# Side-chain replacements in a nanobody designed against a bacterial ester cyclase

The surface that this nanobody covered on its target, a bacterial ester cyclase, was built from two helical stretches and the loops beside them, and it mixed exposed hydrophobic side chains with charged groups. CDR3 lay across much of it, with further contacts from CDR1, CDR2 and the framework.

Target sequence: MSDRRQLLMDFMEQVWNLGEENAVDRYLADAYVIYHDPGDPWHGKTLGREAFKHRLRTSRAPFRDQRFTIANSVCENDTVAICWTWLGTHVGDLPGFPATGRTIAMSGITFYFFDADDRLTGHWQAVDRLGVMMQLRA

Starting nanobody sequence: EVQLVESGGGLVQPGRSLTLSCAASGSSIAGFLNGWYRQAPGKQRELVAAIDGDRTGYADSVKGRFTISRDNAKNSIYLQMNSLRPEDTALYYCARILIGGAVLVYWGQGTQVTVSS

This is the structural model for those sequences.
Amino acid sequence: MSDRRQLLMDFMEQVWNLGEENAVDRYLADAYVIYHDPGDPWHGKTLGREAFKHRLRTSRAPFRDQRFTIANSVCENDTVAICWTWLGTHVGDLPGFPATGRTIAMSGITFYFFDADDRLTGHWQAVDRLGVMMQLRA
Amino acid sequence: EVQLVESGGGLVQPGRSLTLSCAASGSSIAGFLNGWYRQAPGKQRELVAAIDGDRTGYADSVKGRFTISRDNAKNSIYLQMNSLRPEDTALYYCARILIGGAVLVYWGQGTQVTVSS
Repeated sequence: MSDRRQLLMDFMEQVWNLGEENAVDRYLADAYVIYHDPGDPWHGKTLGREAFKHRLRTSRAPFRDQRFTIANSVCENDTVAICWTWLGTHVGDLPGFPATGRTIAMSGITFYFFDADDRLTGHWQAVDRLGVMMQLRA
Repeated sequence: EVQLVESGGGLVQPGRSLTLSCAASGSSIAGFLNGWYRQAPGKQRELVAAIDGDRTGYADSVKGRFTISRDNAKNSIYLQMNSLRPEDTALYYCARILIGGAVLVYWGQGTQVTVSS
């Protein structure tokens, strides 16, 4: 397993699965570019580490027991690509969607990019947003 | 920030058809998840139909009778409602939904559809 693949696996666990905000500083470069993530509020934006922590907190807040599972990964040069699934229990109110207590399932593909110092510099992501919308029932 | 304005509601008889329109302004509809929700008196707001690119999804209660579509050039989303039933009576809302790092929903003001003899 390449160092970058293991770094990404650790990042997904520490940051996204465990919600360790201080871990963001270990994995991210000073600027993190969301090159492609249509339908994400941060699509096309560049985030500093503190803004990334805000995105992380906002994403996690409506859910409990949320977990990304990496189904497969490939690594080449400065890029690690993953296909993933995610489960989370909908416990927080969303606009127009009071908390349901239901498990929400999501899936996607993400290309993560690294700089020469092995820090994450951004991603290109596609997510099945229609599938999620069909699960967000009031 | 996007603004959504629904139109085309009204009083119709059972079995008839109606087309709802949703005009978006302030932001393009292209590249975003858009949909229609409805809320009957005393009930929770429920999904009717959603569109993301060429993919569509429908609530079971309307599948086969309703069709969602979009016109990117007119920045508009449509709901064609056929074979209307009294249980389709509701306030219909156009929505844009952002799903990713957060979930954000932009709602229109709604347009009333009443299906009655």

All structures and binding effects described here came from computation, not measurement. Numbering runs sequentially along each chain, without an antibody scheme. Each mutant was compared with the parent sequence, meaning the best design up to that point.

## Glutamine in place of Gly101

In CDR3, the backbone of Gly101 hydrogen-bonded to target Asp40 and Ser59. The predicted verdict on glutamine here was essentially unchanged binding, so glycine stayed. Gln101 kept the bond to Asp40 and the backbone pairing with Ser59, and its side chain reached target Trp16, Trp42 and Arg55. There was apparently room, but filling it brought no net benefit.

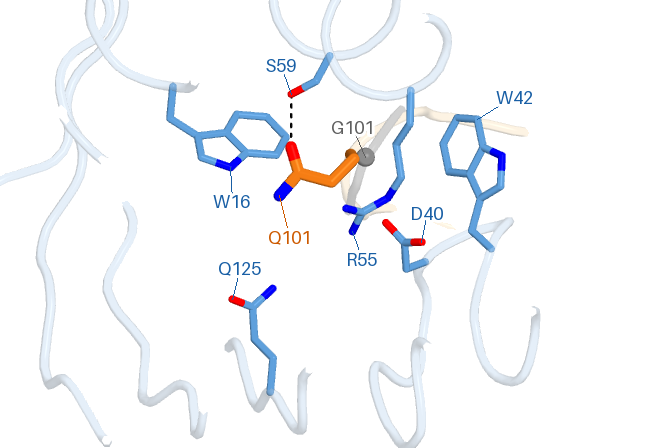
Glutamine in place of Gly101, with the old residue gray, the new one orange and target residues blue, including Trp16, Asp40, Trp42, Arg55 and Ser59. Throughout, dashed lines are the polar contacts of just the one model drawn; the text goes by what most predictions agree on, which may be fewer bonds.

## Glutamate in place of Asp52

Asp52 of CDR2 formed a salt bridge with target Arg129. Computed affinity after lengthening it to glutamate was about the same, and the replacement was not kept. The bridge gave way to a hydrogen bond with the backbone of target Leu130, suggesting either an even trade or a bridge of little value.

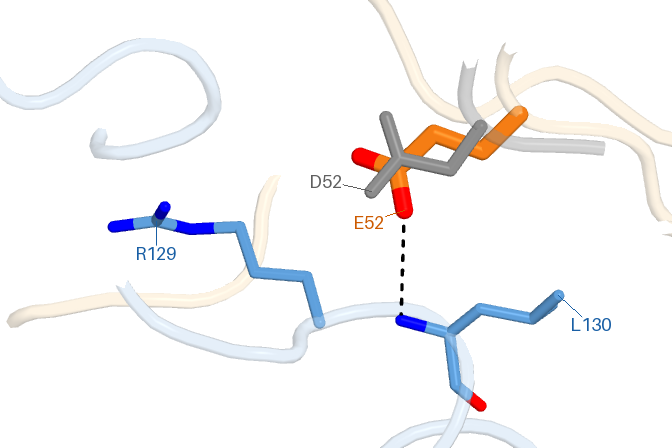
Glutamate in place of Asp52, beside target Arg129 and Leu130.

## Isoleucine in place of Leu104

Leu104 of CDR3 rested against target Pro41. The sequence containing isoleucine was predicted to bind more tightly and became the parent sequence. Ile104 met the same proline, so the contacts did not explain the gain. Its β-branched side chain may have steadied the loop.

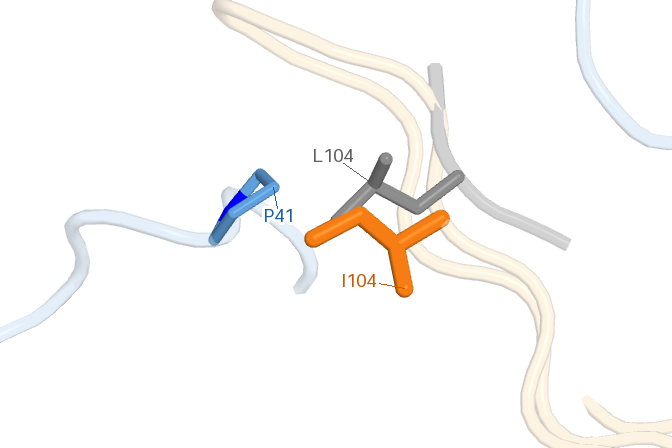
Isoleucine in place of Leu104, beside target Pro41.

## Leucine in place of Gly31

Gly31 of CDR1 only grazed target Pro38. Leucine here left predicted affinity much as it was and was set aside. It did pack against Pro38, but this contact was probably too peripheral to matter.

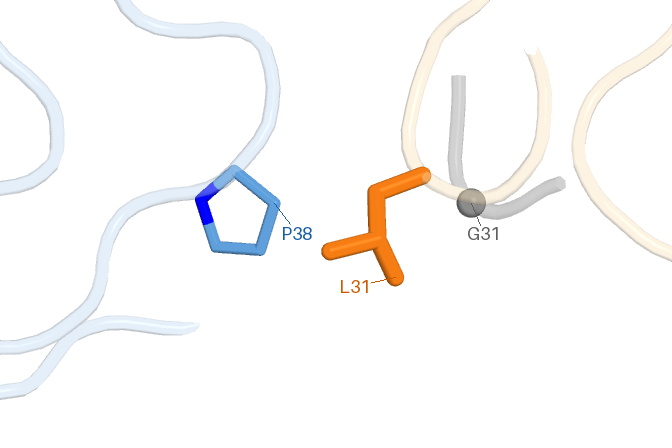
Leucine in place of Gly31, beside target Pro38.

## Valine in place of Ile97

In the parent sequence, the nanobody's Ile97, at the start of CDR3, leaned on the target's Phe97. Modeling suggested that with valine the binder gained affinity, and this replacement was carried forward alongside Ile104. Val97 touched both Phe97 and Met133 of the target. Nanobody Leu33 and Tyr37 picked up target Arg129 and Met133, respectively, and the Gly101 backbone bonded to target Thr58. Removing one carbon may have let the surrounding surfaces settle closer.

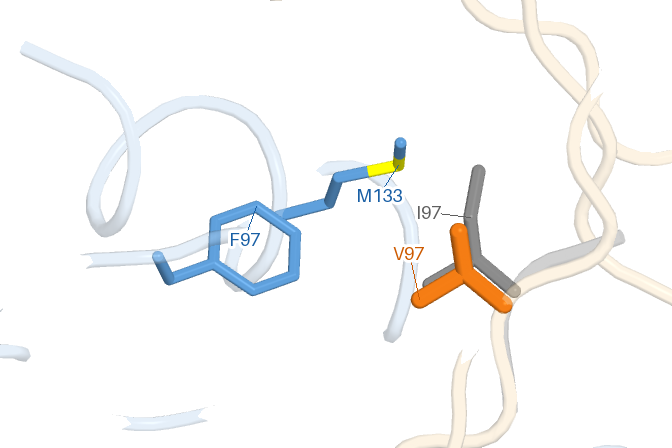
Valine in place of Ile97, beside target Phe97 and Met133.

## Proline in place of Gly100

Gly100 of CDR3 made only glancing contact with target Asp40, Pro41, Ser59 and Arg129. The proline mutant was predicted to bind far worse and was dropped. It could not be placed reliably on the target, leaving no contacts to interpret. The loop may have needed glycine's small size or its access to unusual backbone angles.

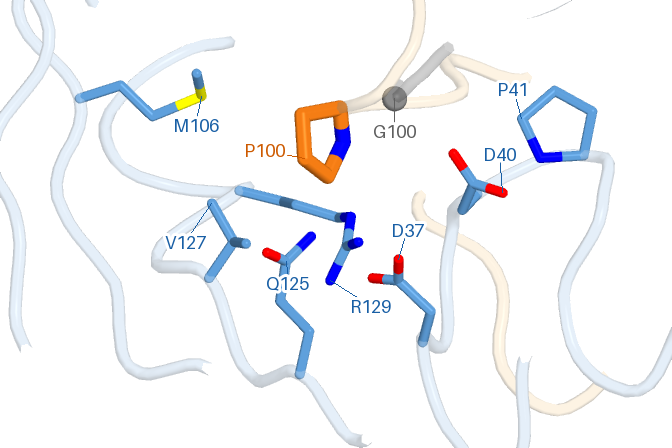
Proline in place of Gly100, with target residues including Asp37, Asp40, Pro41 and Arg129.

## Phenylalanine in place of Val103

Val103 of CDR3 sat on a hydrophobic patch formed by target Leu94, Pro95 and Phe97. For phenylalanine, the computed verdict was little change in binding, and valine remained. The ring kept Leu94 and reached target Phe63 but gave up Pro95 and Phe97, plausibly swapping one nonpolar surface for an equivalent one.

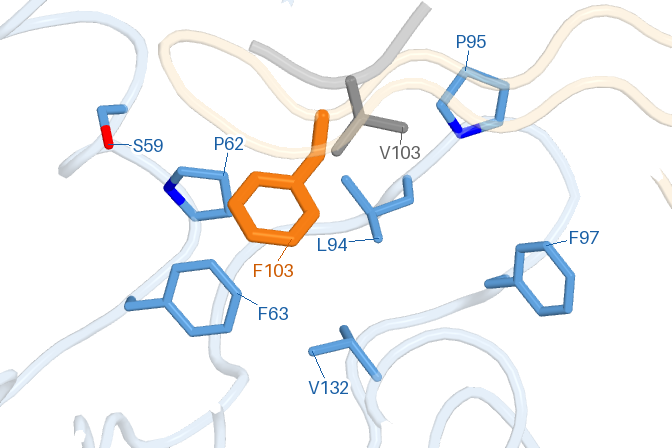
Phenylalanine in place of Val103, with target residues including Phe63, Leu94, Pro95 and Phe97.

## Tryptophan in place of Ile99

Ile99 of CDR3 bonded through its backbone to target Gly39 and Arg129, while its side chain lay against Met133. Predicted affinity fell with tryptophan, so isoleucine was retained. Both hydrogen bonds survived, but the indole contacted target Arg129, Val132 and Leu136 and no longer Met133. A compact aliphatic group seemed to fit this helical face better than a broad, rigid ring.

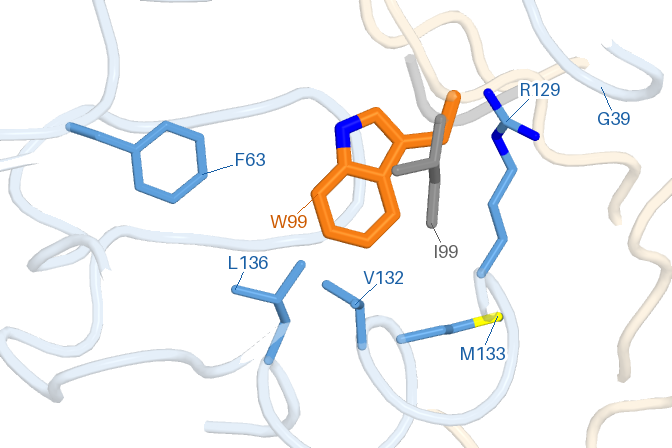
Tryptophan in place of Ile99, with target residues including Gly39, Arg129, Val132, Met133 and Leu136.

## Histidine in place of Arg55

The nanobody's Arg55, in CDR2, made a salt bridge with target Asp128 and lay along Leu130. The sequence containing histidine was modeled as binding more loosely and was discarded. His55 lost the bridge and hardly reached Leu130. Being shorter and mostly uncharged, histidine probably could do neither of arginine's jobs.

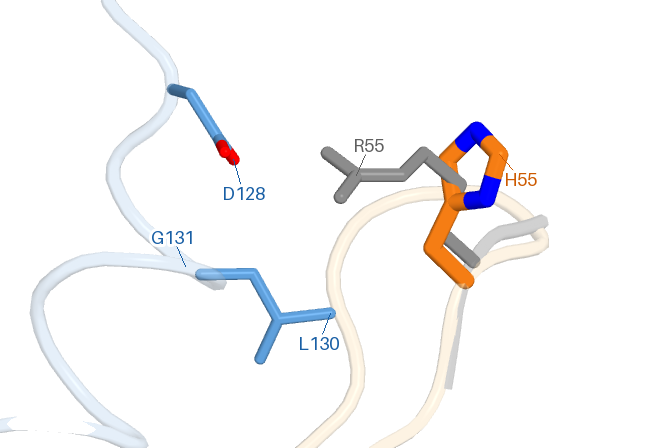
Histidine in place of nanobody Arg55, beside target Asp128, Leu130 and Gly131.

## Glutamate in place of Gly100

This mutant put an acidic side chain where CDR3's Gly100 brushed target Asp40, Pro41, Ser59 and Arg129. The replacement greatly weakened predicted affinity and was rejected. Again no trustworthy bound arrangement emerged. Repulsion from Asp40 could have contributed, but since uncharged proline also fared badly, the loss of glycine itself was the simpler explanation.

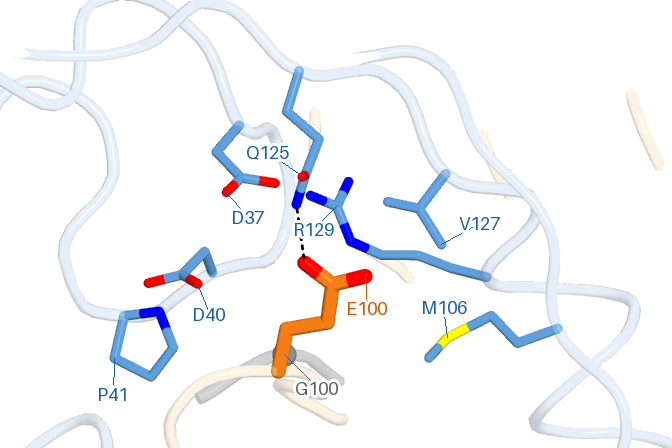
Glutamate in place of Gly100, with target residues including Asp37, Asp40, Pro41 and Arg129.

## Alanine in place of Val103

Alanine shortened the CDR3 side chain that covered target Leu94, Pro95 and Phe97. Modeling indicated that the binder lost affinity, and the parent sequence stood. Ala103 reached only Leu94. Phenylalanine had surrendered the same partners but found target Phe63, whereas alanine presumably buried too little surface to compensate.

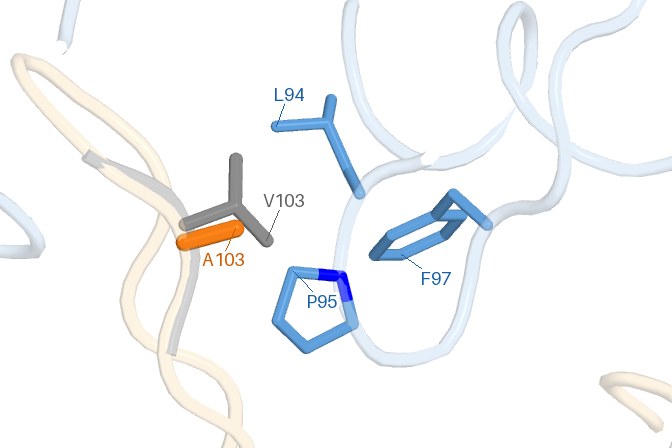
Alanine in place of Val103, beside target Leu94, Pro95 and Phe97.

## Proline in place of Gly101

In the parent sequence, the backbone of CDR3's Gly101 bonded to target Asp40 and Thr58 and paired with the backbone of Ser59. The proline mutant was expected to bind worse and was not kept. It preserved the Ser59 pairing and packed against target Asp40, Trp42 and Arg55, but the bonds to Asp40 and Thr58 disappeared. Proline has no amide hydrogen to donate, which likely cost it the Asp40 bond.

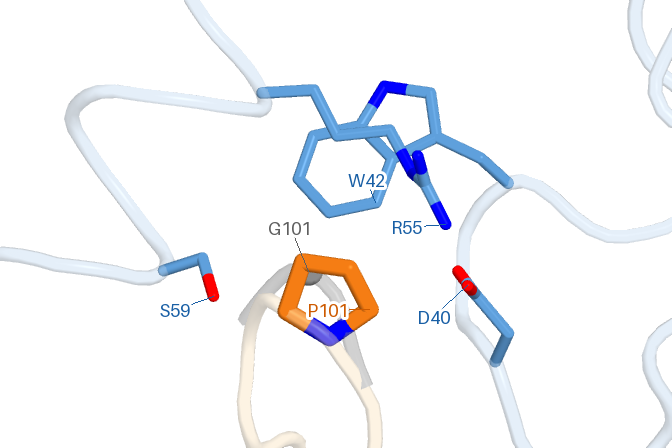
Proline in place of Gly101, beside target Asp40, Trp42, Arg55 and Ser59.

## Asparagine in place of Gly31

Asparagine added a polar group where CDR1's Gly31 skimmed target Pro38. The verdict from the calculation was similar binding, so glycine stayed. Asn31 scarcely touched Pro38 either. Elsewhere, framework Tyr37 gained a hydrogen bond to the backbone of target Gly96, with no evident benefit.

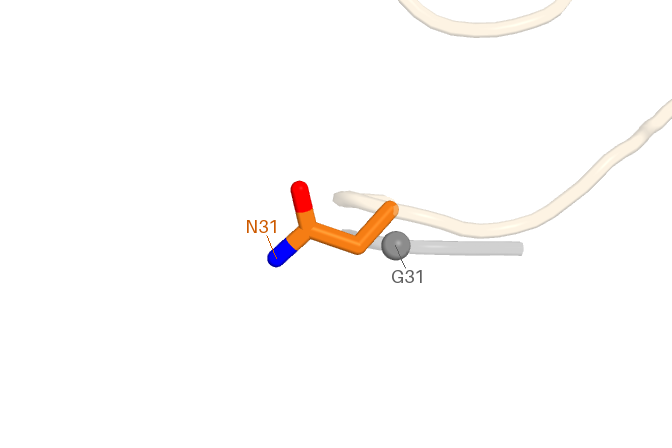
Asparagine in place of Gly31, with no target residue near enough to be drawn.

## Aspartate in place of Gly31

Aspartate brought a negative charge to the same CDR1 position, at the fringe of target Pro38. Modeled affinity afterward was about the same, and the parent sequence was retained. Asp31 lightly touched target Pro38 and Gly39, and nanobody Tyr37 again bonded to target Gly96. With nonpolar, polar and acidic residues all tolerated, position 31 seemed to contribute little.

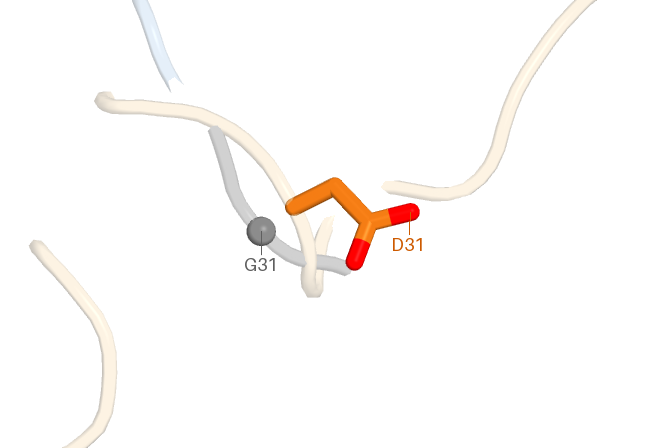
Aspartate in place of Gly31, with no target residue close enough to appear.

## Threonine in place of Val103

Threonine exchanged a methyl for a hydroxyl where CDR3's Val103 met target Leu94, Pro95 and Phe97. This sequence was predicted to bind about as tightly and was not adopted. Thr103 kept all those partners. Taken with phenylalanine and alanine, this suggested that sufficient bulk mattered more than strict hydrophobicity.

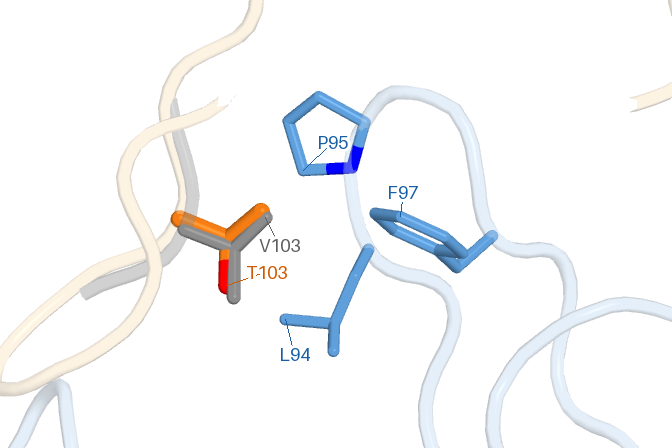
Threonine in place of Val103, beside target Leu94, Pro95 and Phe97.

## Threonine in place of Gly101

Here a β-branched residue replaced the CDR3 glycine whose backbone bonded to target Asp40, Thr58 and Ser59. Threonine weakened computed affinity and was dropped. It kept the Asp40 bond and added side-chain hydrogen bonds to target Asp40 and Arg55, but lost the Thr58 bond and the backbone pairing with Ser59. Branching so near the main chain may have pushed the loop out of register.

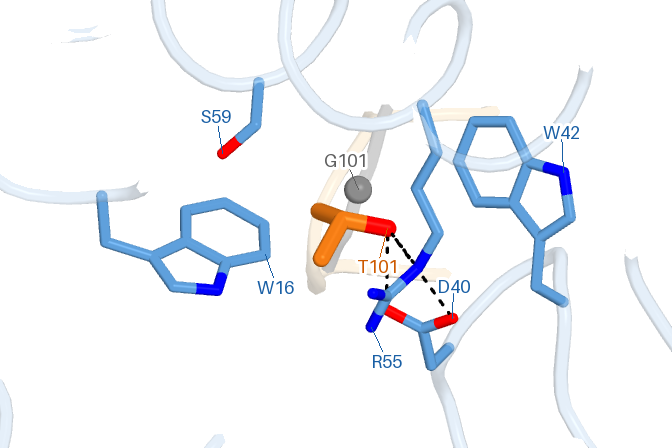
Threonine in place of Gly101, beside target Trp16, Asp40, Trp42, Arg55 and Ser59.

## Aspartate in place of Gly101

Aspartate placed a carboxylate amid the same bonds from Gly101 to target Asp40, Thr58 and Ser59. Modeling suggested that the binder retained its affinity, and the parent sequence stayed as it was. Asp101 formed a salt bridge with the target's Arg55, perhaps offset by the like charges of target Asp37 and Asp40 nearby. It lost the Thr58 bond but, like glutamine, kept its backbone bonds to both Asp40 and Ser59. Proline and threonine had each broken one of that pair, which probably explained the difference.

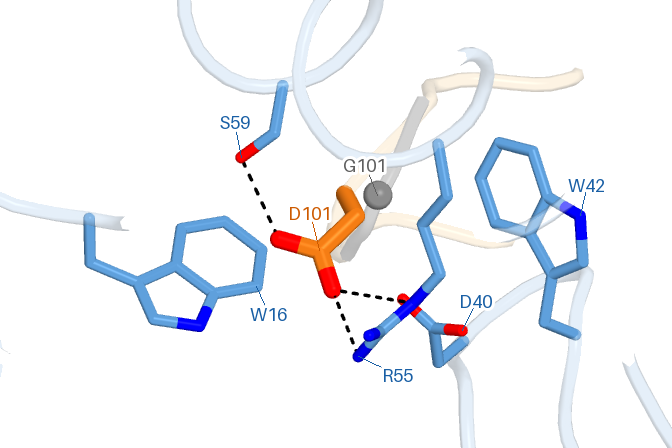
Aspartate in place of Gly101, beside target Trp16, Asp40, Trp42, Arg55 and Ser59.

## Tyrosine in place of Gly57

Gly57 of CDR2 lay just within reach of target Leu130 and Met134. The tyrosine mutant was predicted to bind far worse and was discarded. Its ring packed against target Met134 and Arg137, with a hydrogen bond to the latter, yet nanobody Tyr37, Gly101 and Trp107 lost their respective contacts with target Met133, Thr58 and Gly96. Such scattered losses suggested that the ring acted as a wedge, tilting the whole nanobody.

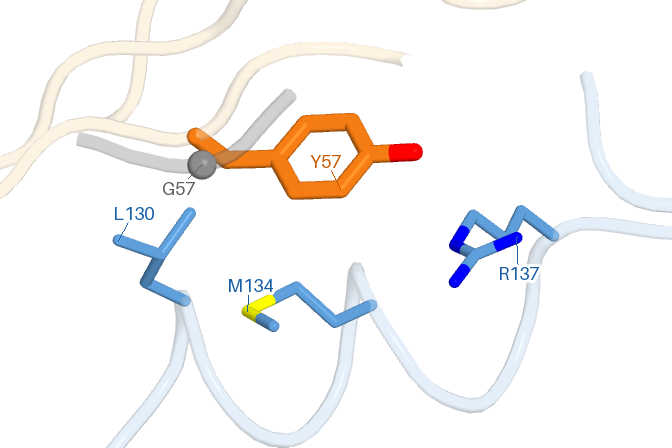
Tyrosine in place of Gly57, beside target Leu130, Met134 and Arg137.

## Valine in place of Ile97 with isoleucine in place of Leu104

The best design carried these two conservative CDR3 replacements. Its predicted binding was far better than that of the starting nanobody, although confidence in the modeled interface was only moderate.

Final nanobody sequence: EVQLVESGGGLVQPGRSLTLSCAASGSSIAGFLNGWYRQAPGKQRELVAAIDGDRTGYADSVKGRFTISRDNAKNSIYLQMNSLRPEDTALYYCARVLIGGAVIVYWGQGTQVTVSS

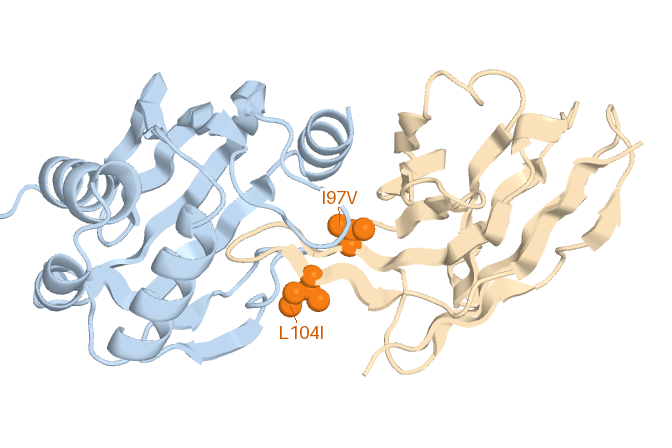
The whole final complex, with the target pale blue, the nanobody pale orange and its Val97 and Ile104 side chains as orange spheres.

## What the predictions favored for this target

The predictions favored compact aliphatic side chains along CDR3: valine at 97 against target Phe97 and Met133, isoleucine at 99 against Met133, and isoleucine at 104 against Pro41. Position 103 called for at least valine's bulk beside target Leu94, with threonine and phenylalanine serving about as well. Nanobody Leu33, Tyr37, Leu47 and Ala50 also surrounded target Met133, though they were never varied.

Among polar contacts, the models favored arginine at nanobody position 55, reaching target Asp128, and a residue at 101 whose backbone could bond to both target Asp40 and Ser59, as glycine, glutamine and aspartate did. Nanobody position 31 was permissive, and 52 accepted either acidic residue.

The replacements to avoid in the binder were proline or threonine at 101, tryptophan at 99, alanine at 103 and histidine at 55. The largest predicted losses came from replacing Gly100 or Gly57, so the models favored keeping glycine at both, even though neither made more than light contact with the target.